Side-chain changes in a nanobody modelled against acyl-CoA thioesterase

The surface of acyl-CoA thioesterase covered by this nanobody consists of neighbouring β-strands and the loops beside them, where small nonpolar side chains lie among polar and charged ones. All structures and binding effects described here were predicted by computation, and none was measured.

Target sequence: MNLEEKIQNSETHVFKVVFPKITNHHNTMFGGTVMEMMDEVAFMTATRFSRKRIVTVSSDKIDFKKPIPSGTLVELIGSIKHVGNTSVKVHVDIFTEKMYQEGRDLAVSGEFTLVSVDENGKPVSIK

Starting nanobody sequence: QVQLQESGGGLVQPGGSLRLSCAASGFSSNVVMLSWVRQAPGEGREWVSSIVPINGQTYYADSVKGRFTIARDNVKNTLYLLMDSLKSDDTAVYYCARITLDGDDLYESWGQGTQVTVSS

Structure prediction before any mutation:
Amino acid sequence: MNLEEKIQNSETHVFKVVFPKITNHHNTMFGGTVMEMMDEVAFMTATRFSRKRIVTVSSDKIDFKKPIPSGTLVELIGSIKHVGNTSVKVHVDIFTEKMYQEGRDLAVSGEFTLVSVDENGKPVSIK
Amino acid sequence: QVQLQESGGGLVQPGGSLRLSCAASGFSSNVVMLSWVRQAPGEGREWVSSIVPINGQTYYADSVKGRFTIARDNVKNTLYLLMDSLKSDDTAVYYCARITLDGDDLYESWGQGTQVTVSS
Repeated sequence: MNLEEKIQNSETHVFKVVFPKITNHHNTMFGGTVMEMMDEVAFMTATRFSRKRIVTVSSDKIDFKKPIPSGTLVELIGSIKHVGNTSVKVHVDIFTEKMYQEGRDLAVSGEFTLVSVDENGKPVSIK
Repeated sequence: QVQLQESGGGLVQPGGSLRLSCAASGFSSNVVMLSWVRQAPGEGREWVSSIVPINGQTYYADSVKGRFTIARDNVKNTLYLLMDSLKSDDTAVYYCARITLDGDDLYESWGQGTQVTVSS
């Protein structure tokens, strides 16, 4: 499988419902929960690309465009944007979608850098 | 361009201690992992330890775990390796290295290294 096919096949889509349990007193998702979900999708994307042990070493350009209300659907999309020698950069978008209306809005975007490692934490080639 | 300068090596008896330093002029926000690597005479390079600057997570090779401590001083832009309980097997030239956001290799920015010699 060539590099471009590995990138395409690693694209990751996760759908969730936003329940009140994970929202603040304004009925929107906690920012910390948003970050955790984005990191998980970045991790899955990098793992599916490389099939190696992966650690997150940086997050950047996190843009909270809109709050994520309780009672909505969300779609998180992770995609590889750059492949280094021992690292990958994953772009993650979160879209919100109302339960009973068509259409979706981009709510959050960000980029994550992940490094491939062996069982001891030694950086290894990700390709 | 980052330039790495290792120092702090020397001759020490078994069981002794040393502190290595790596000064990197112009550390930028694009460095995501810092490492120590060593090379004994006639051998390949051996990874020793790494630290992730943003969260402080550290990693160690089994051969040095419990004896060596990696640390970073963000104010001085300096990477350290505190070496305790040194053994003859630790004799090597020690280098520091980095991984960047744009994927520069761990092993591409070598200094001259610093010699550590452990002998009785």

Residues are numbered sequentially along each chain, not by an antibody scheme, and belong to the binder unless labelled as the target's. In the starting model, V32 of CDR1 and V52 of CDR2 rested against target V57, and M33 lay on target V115 and P123. Framework W47 covered the target loop from N120 to P123, with Y59 of CDR2 on target G121. In CDR3, I99 and L106 met target P123, L101 met target T113, and D105 met target N85. Each design was made from, and compared with, the current lead, which at first was the starting nanobody.

Design 1, V32→W/L101→Y/D105→Q, was a far poorer predicted binder. The original residues had touched target V57, T113 and N85, respectively, but the variant could not be placed reliably, so its contacts were unknown. Aromatic rings may have been too bulky where aliphatic side chains had fitted against the strands, although no single change could be blamed.

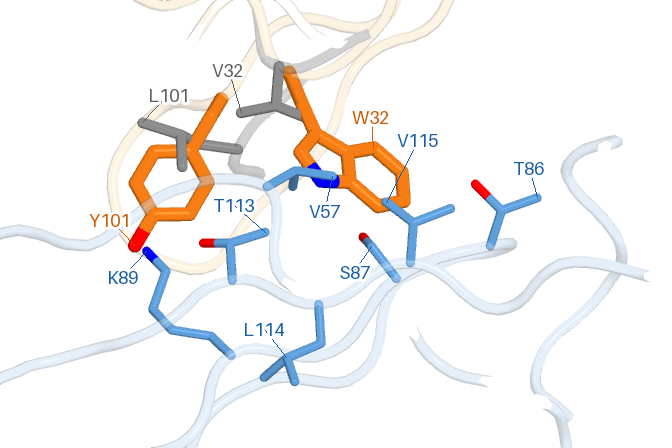
V32→W and L101→Y laid onto the earlier design's pose near target V57, T113 and V115, with old side chains in gray, new ones in orange and target residues in blue. The close-ups each come from a single predicted structure, whose polar contacts are dashed; some don't hold up in repeat predictions, and the text doesn't count them.

Design 2, Y59→S/I99→D/L106→I/Y107→W, was predicted to weaken binding. In the current lead, Y59 lay on target G121, I99 and L106 shared target P123, and Y107 grazed target K122. No dependable pose emerged for the variant. A charged aspartate would be a poor partner for the nonpolar ring of a proline, which offers one possible explanation among the four changes.

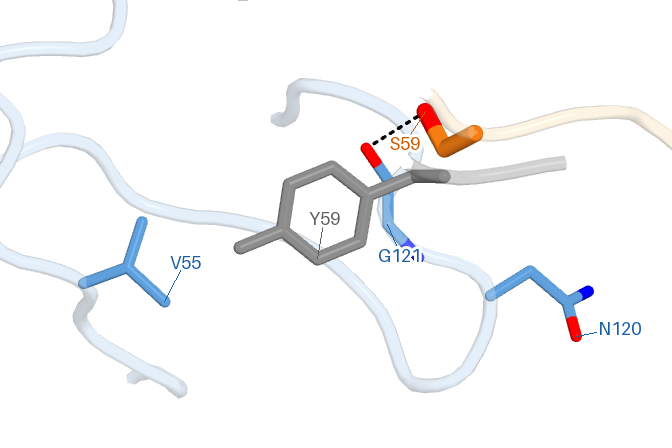
Y59→S with target V55, N120 and G121.

Design 3 combined Y59→H/G103→A/D105→E/L106→R and gave a large predicted loss. Y59, D105 and L106 had contacted target G121, N85 and P123, whereas G103 had no consistent partner. The variant's position was uncertain, so its contacts could not explain the result. Replacing a glycine can restrict the shapes open to a loop, and even that change need not have been harmless.

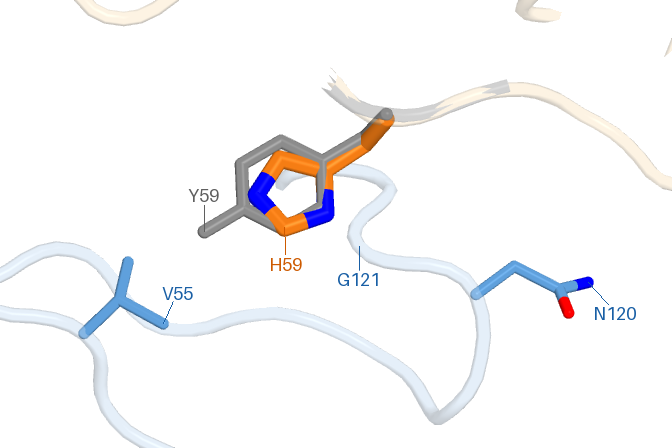
Y59→H laid onto the earlier design's pose, with target V55, N120 and G121.

In design 4, V32→F/I99→H/D105→K was predicted to be severely damaging. Rings replaced the aliphatic side chains on target V57 and P123, and the charge beside target N85 was reversed. The model found no convincing arrangement for the complex. As in design 1, crowding at position 32 was plausible, but both designs had also lengthened residue 105.

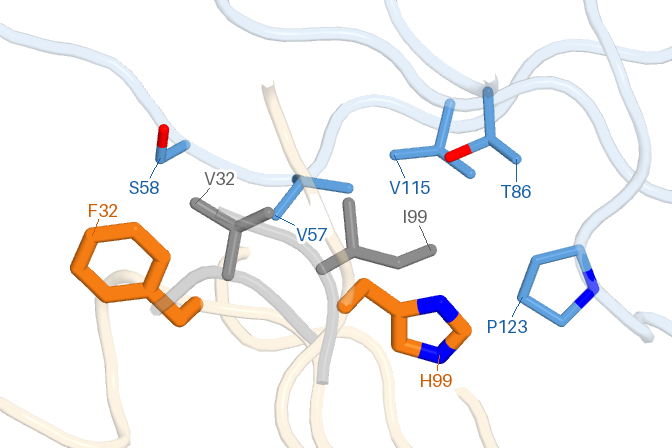
V32→F and I99→H with target V57, S58, T86, V115 and P123.

Design 5, V32→F/Y59→V/T100→L/D105→K, was much less likely to bind, by the model. It altered the residues touching target V57, G121 and N85, along with T100, which had no stable contact, and it gave no trustworthy pose. The recurrence of V32→F/D105→K cast suspicion on that pair without separating its members.

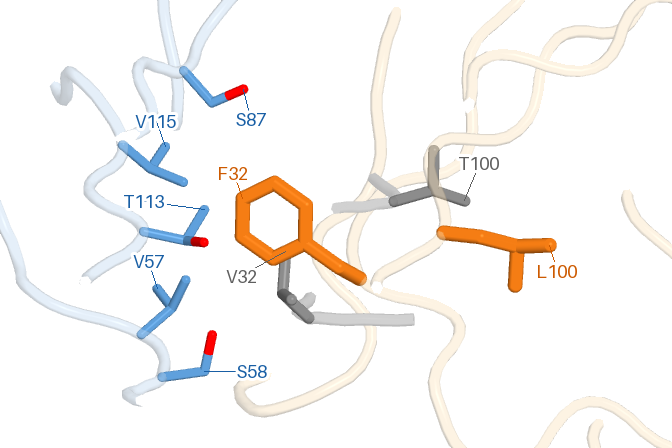
V32→F and T100→L with target V57, S58, S87, T113 and V115.

Design 6 carried D105→Y alone and was a far poorer predicted binder. D105 had rested against target N85, and with tyrosine there the nanobody no longer had a well-defined position. A change at 105 was thus sufficient for a large predicted loss. The ring may have been too large for the site, or it may have disturbed the shape of CDR3.

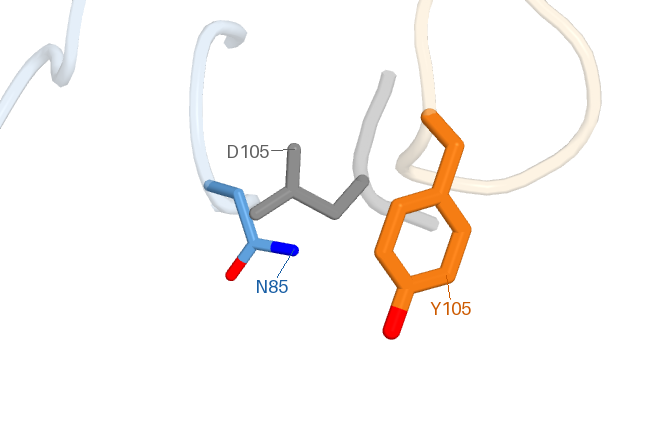
D105→Y with target N85.

Design 7, V52→I/Y59→N/L101→Q/D105→S, was predicted to be tolerated, performing about as well as the current lead without replacing it. I52 stayed on target V57. N59 kept the contact with target G121, and also lay against target N120 and hydrogen-bonded to its backbone. Q101 only brushed target S58, D60, K89 and T113, where leucine had packed against the threonine, and S105 scarcely reached target N85. Gains at 59 may have offset looser CDR3 packing. In this combination, position 105 did not need a negative charge, which pointed toward size as the difficulty with earlier changes there.

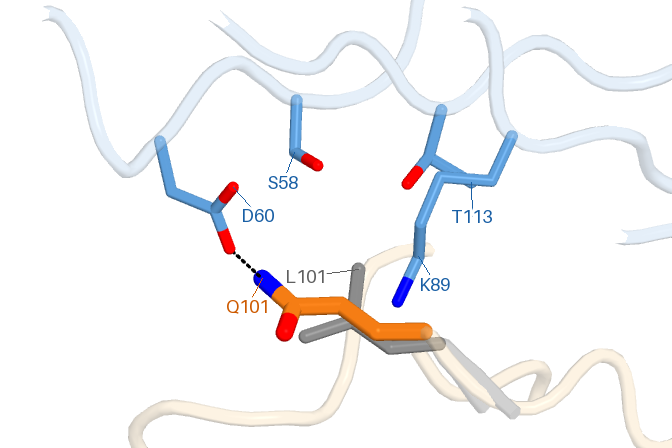
L101→Q with target S58, D60, K89 and T113.

Design 8, V32→W/G103→A/Y107→R, was predicted to weaken binding greatly. Of the original residues, only V32 had a firm contact, with target V57, while Y107 just reached target K122. The variant's binding mode was unresolved. An aromatic residue at 32 had now accompanied a large loss with D105 intact, supporting the inference that space beside target V57 was limited, though the other changes could have contributed.

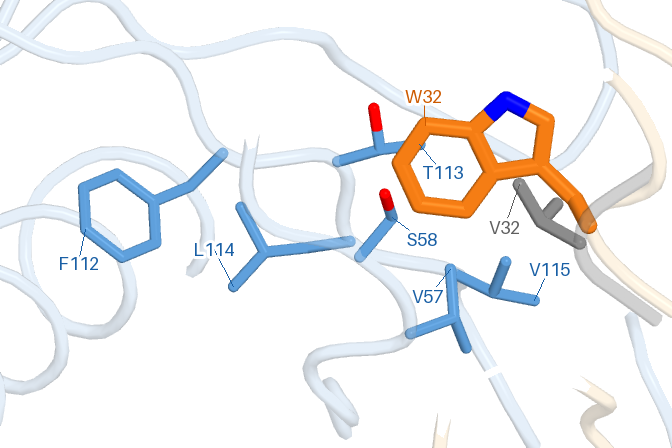
V32→W laid onto the earlier design's pose, with target V57, S58 and F112 to V115.

Design 9, V31→A/T100→D, was a better predicted binder and became the current lead. Neither original residue had engaged the target consistently, nor did A31, but the backbone of D100 formed a hydrogen bond to target T86. Next to it, the L101 backbone gained bonds to the backbone of target N85 and to target S87. Y59 added contact with target N120, while M33 lost target V115. Because the new bonds used the binder's main chain, the gain may have come from a better seating of CDR3 along the target loop. Neither change was tested alone.

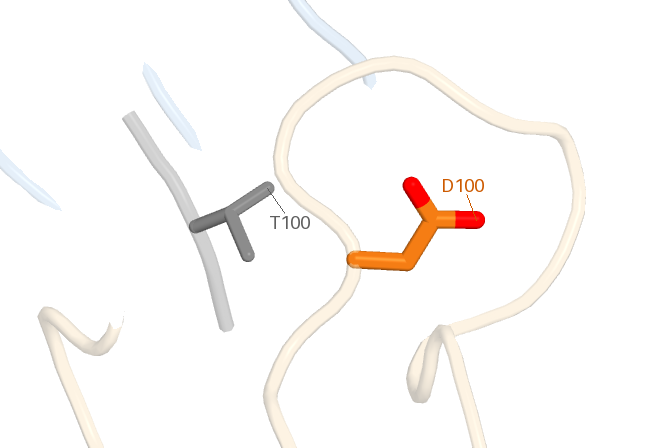
T100→D, with the old binder laid onto the new pose.

In design 10, L101→H/G103→Y/D105→Y produced a large predicted loss. In the current lead, L101 packed against target S87 and T113 in addition to making its backbone bonds, the G103 backbone bonded to target N85, and D105 lightly touched that asparagine. The variant could not be positioned with confidence. Three rings probably fitted poorly into this closely held stretch, and D105→Y had already been damaging by itself in the starting nanobody.

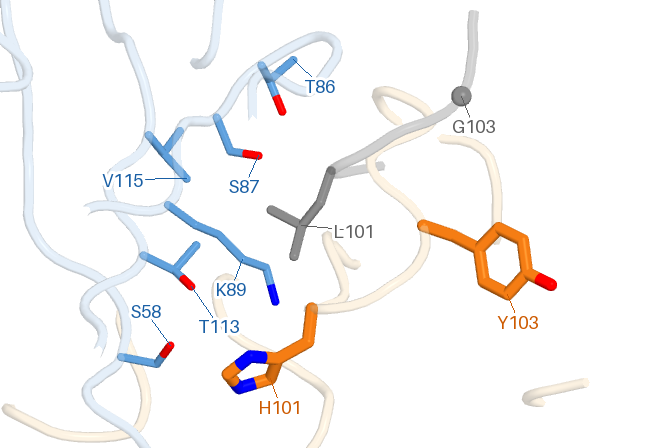
L101→H and G103→Y laid onto the earlier design's pose, near target T86, S87, K89 and T113.

Design 11, the single change L106→E, was predicted to be severely damaging. Leucine had made a nonpolar contact with target V124, whereas glutamate lay against target T86. D104 gained a hydrogen bond to target H82, but the backbone bonds from D100 and L101 to target N85, T86 and S87 disappeared. In this sequence, exchanging a hydrophobic contact for another acidic side chain appeared to shift CDR3 out of alignment with the target loop.

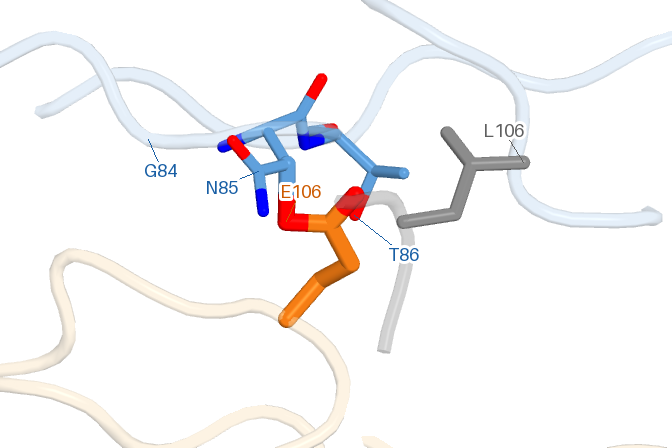
L106→E with target G84, N85 and T86, the old binder laid onto the new pose.

Design 12, L101→S/D102→V/G103→Y, was less likely to bind, by the model. S101 made a backbone bond to target K89 but lacked leucine's packing and its bonds to target N85 and S87. V102 gave up the aspartate's hydrogen bond to target H82 and only skimmed target K89, and Y103 lost the glycine's bond to target N85. D104 picked up contact with target G84 and hydrogen bonds with target N85, but I54, Y59 and D100 lost their respective contacts with target V57, N120 and T86. The new polar interactions apparently did not make up for the packing and bonds that were lost.

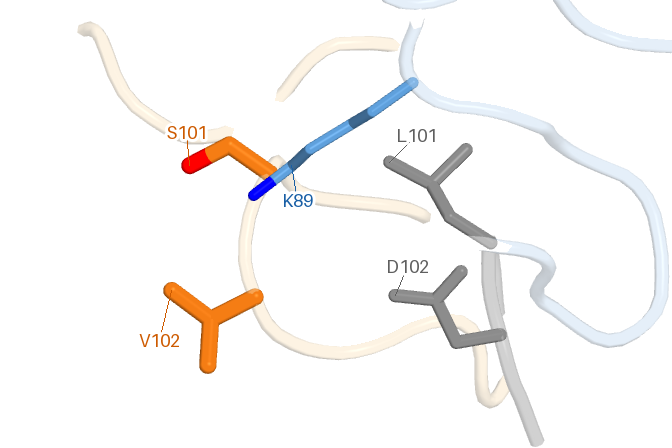
L101→S and D102→V with target K89, the old binder laid onto the new pose.

Design 13, V32→A/P53→A/D102→E/L106→E, was predicted to strengthen binding, and all four changes were carried forward. A32 still touched target V57, and position 53 remained without a regular partner. Where D102 had hydrogen-bonded to target H82, E102 did so through its backbone and formed a salt bridge with target K89, plausibly because glutamate reaches one methylene farther. E106 left target V124 and only grazed target N85. I99 lost target V115, and the backbone bonds from D100 to target T86 and from L101 to target N85 were lost, as in design 11. The salt bridge may have compensated, but its effect was not isolated. L106→E, so damaging alone, was evidently acceptable in this company.

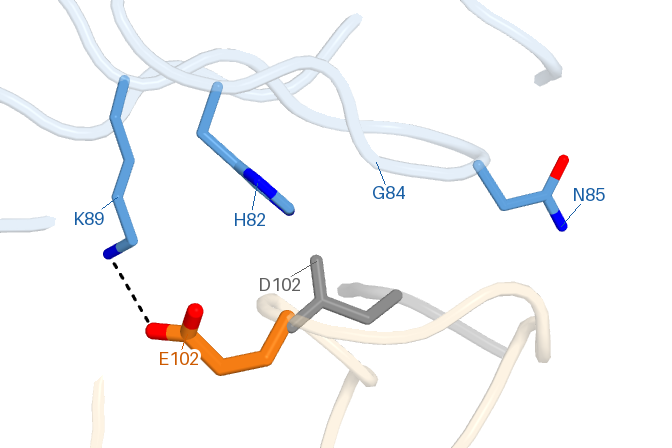
D102→E with target H82, G84, N85 and K89.

Design 14, L34→M/I54→R/I99→V, gave a predicted gain and became the current lead. I54 had lain along target T56, V57 and S58. R54 kept the first two contacts and formed a salt bridge with target D39, as suits a side chain with a nonpolar stem and a charged tip. V99 preserved the contact with target P123, and residue 34 had no lasting contact before or after. Elsewhere, M33 regained target V115 and L101 reached target V57. Either the charge pair or closer packing on the strands could have accounted for the gain.

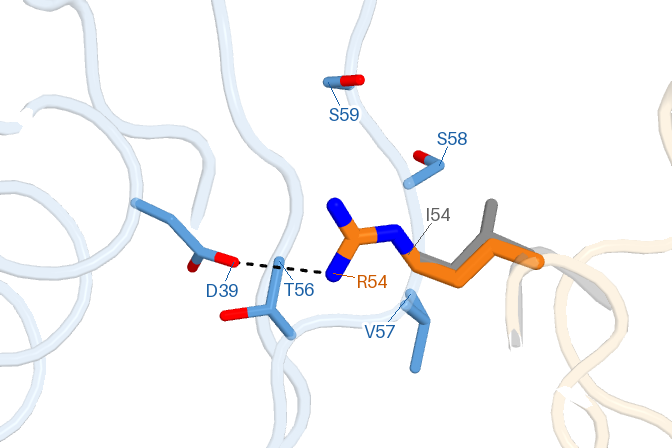
I54→R with target D39 and T56 to S59.

Design 15 carried S29→F alone, was a better predicted binder and became the current lead. Neither serine nor phenylalanine at this CDR1 position held a contact with the target. V99 gained packing on target V115 and E102 on target K89, while A32 lost target V57, and R54 lost both target T56 and its salt bridge to target D39. The contacts did not clearly explain the gain, which may have arisen indirectly through the conformation of CDR1.

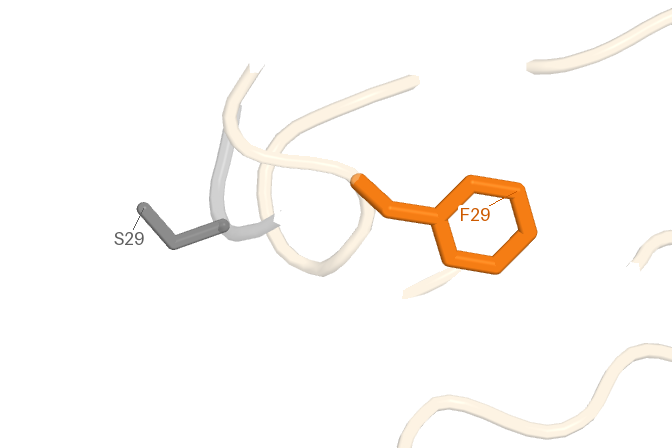
S29→F, with the old binder laid onto the new pose.

Design 15 was the best overall, a far better predicted binder than the starting nanobody, with a confidently modelled interface. It carried S29→F/V31→A/V32→A/L34→M/P53→A/I54→R/I99→V/T100→D/D102→E/L106→E.

Final nanobody sequence: QVQLQESGGGLVQPGGSLRLSCAASGFSFNAAMMSWVRQAPGEGREWVSSIVARNGQTYYADSVKGRFTIARDNVKNTLYLLMDSLKSDDTAVYYCARVDLEGDDEYESWGQGTQVTVSS

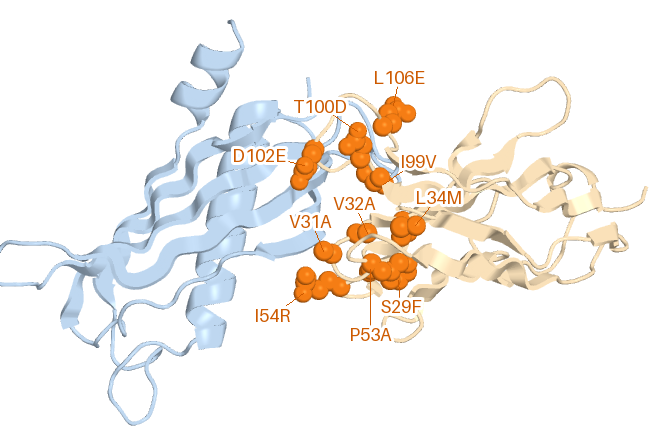
The whole final complex, with the target in pale blue, the binder in pale orange and side chains that differ from the start as orange spheres.

Taken together, the predictions favored moderately sized nonpolar side chains over target V57, T113, V115 and P123, supplied by M33, V52, V99 and L101. The broad ring of W47 covered the target loop from N120 to P123, although neither it nor M33 was varied. Y59 lay on target V55, N120 and G121, and asparagine was tolerated there in one combination. Along the polar part of the site, the predictions favored backbone hydrogen bonds from D100, L101 and G103 to target T86, S87 and N85, respectively, and a glutamate at 102 that paired with target K89 while its backbone bonded to target H82. They also favored phenylalanine at 29, outside the direct interface and the only gain traced to a single change.

The predictions favored keeping 32 and 105 small, 99 aliphatic and 103 as glycine. Rings at 32 or 101, longer side chains at 105, polar residues at 99 and replacements of G103 all accompanied predicted losses, though of these only D105→Y was tested alone. Glutamate at 106 was disfavored by itself and was retained only alongside other changes, so its presence in the best design was no evidence that it helped.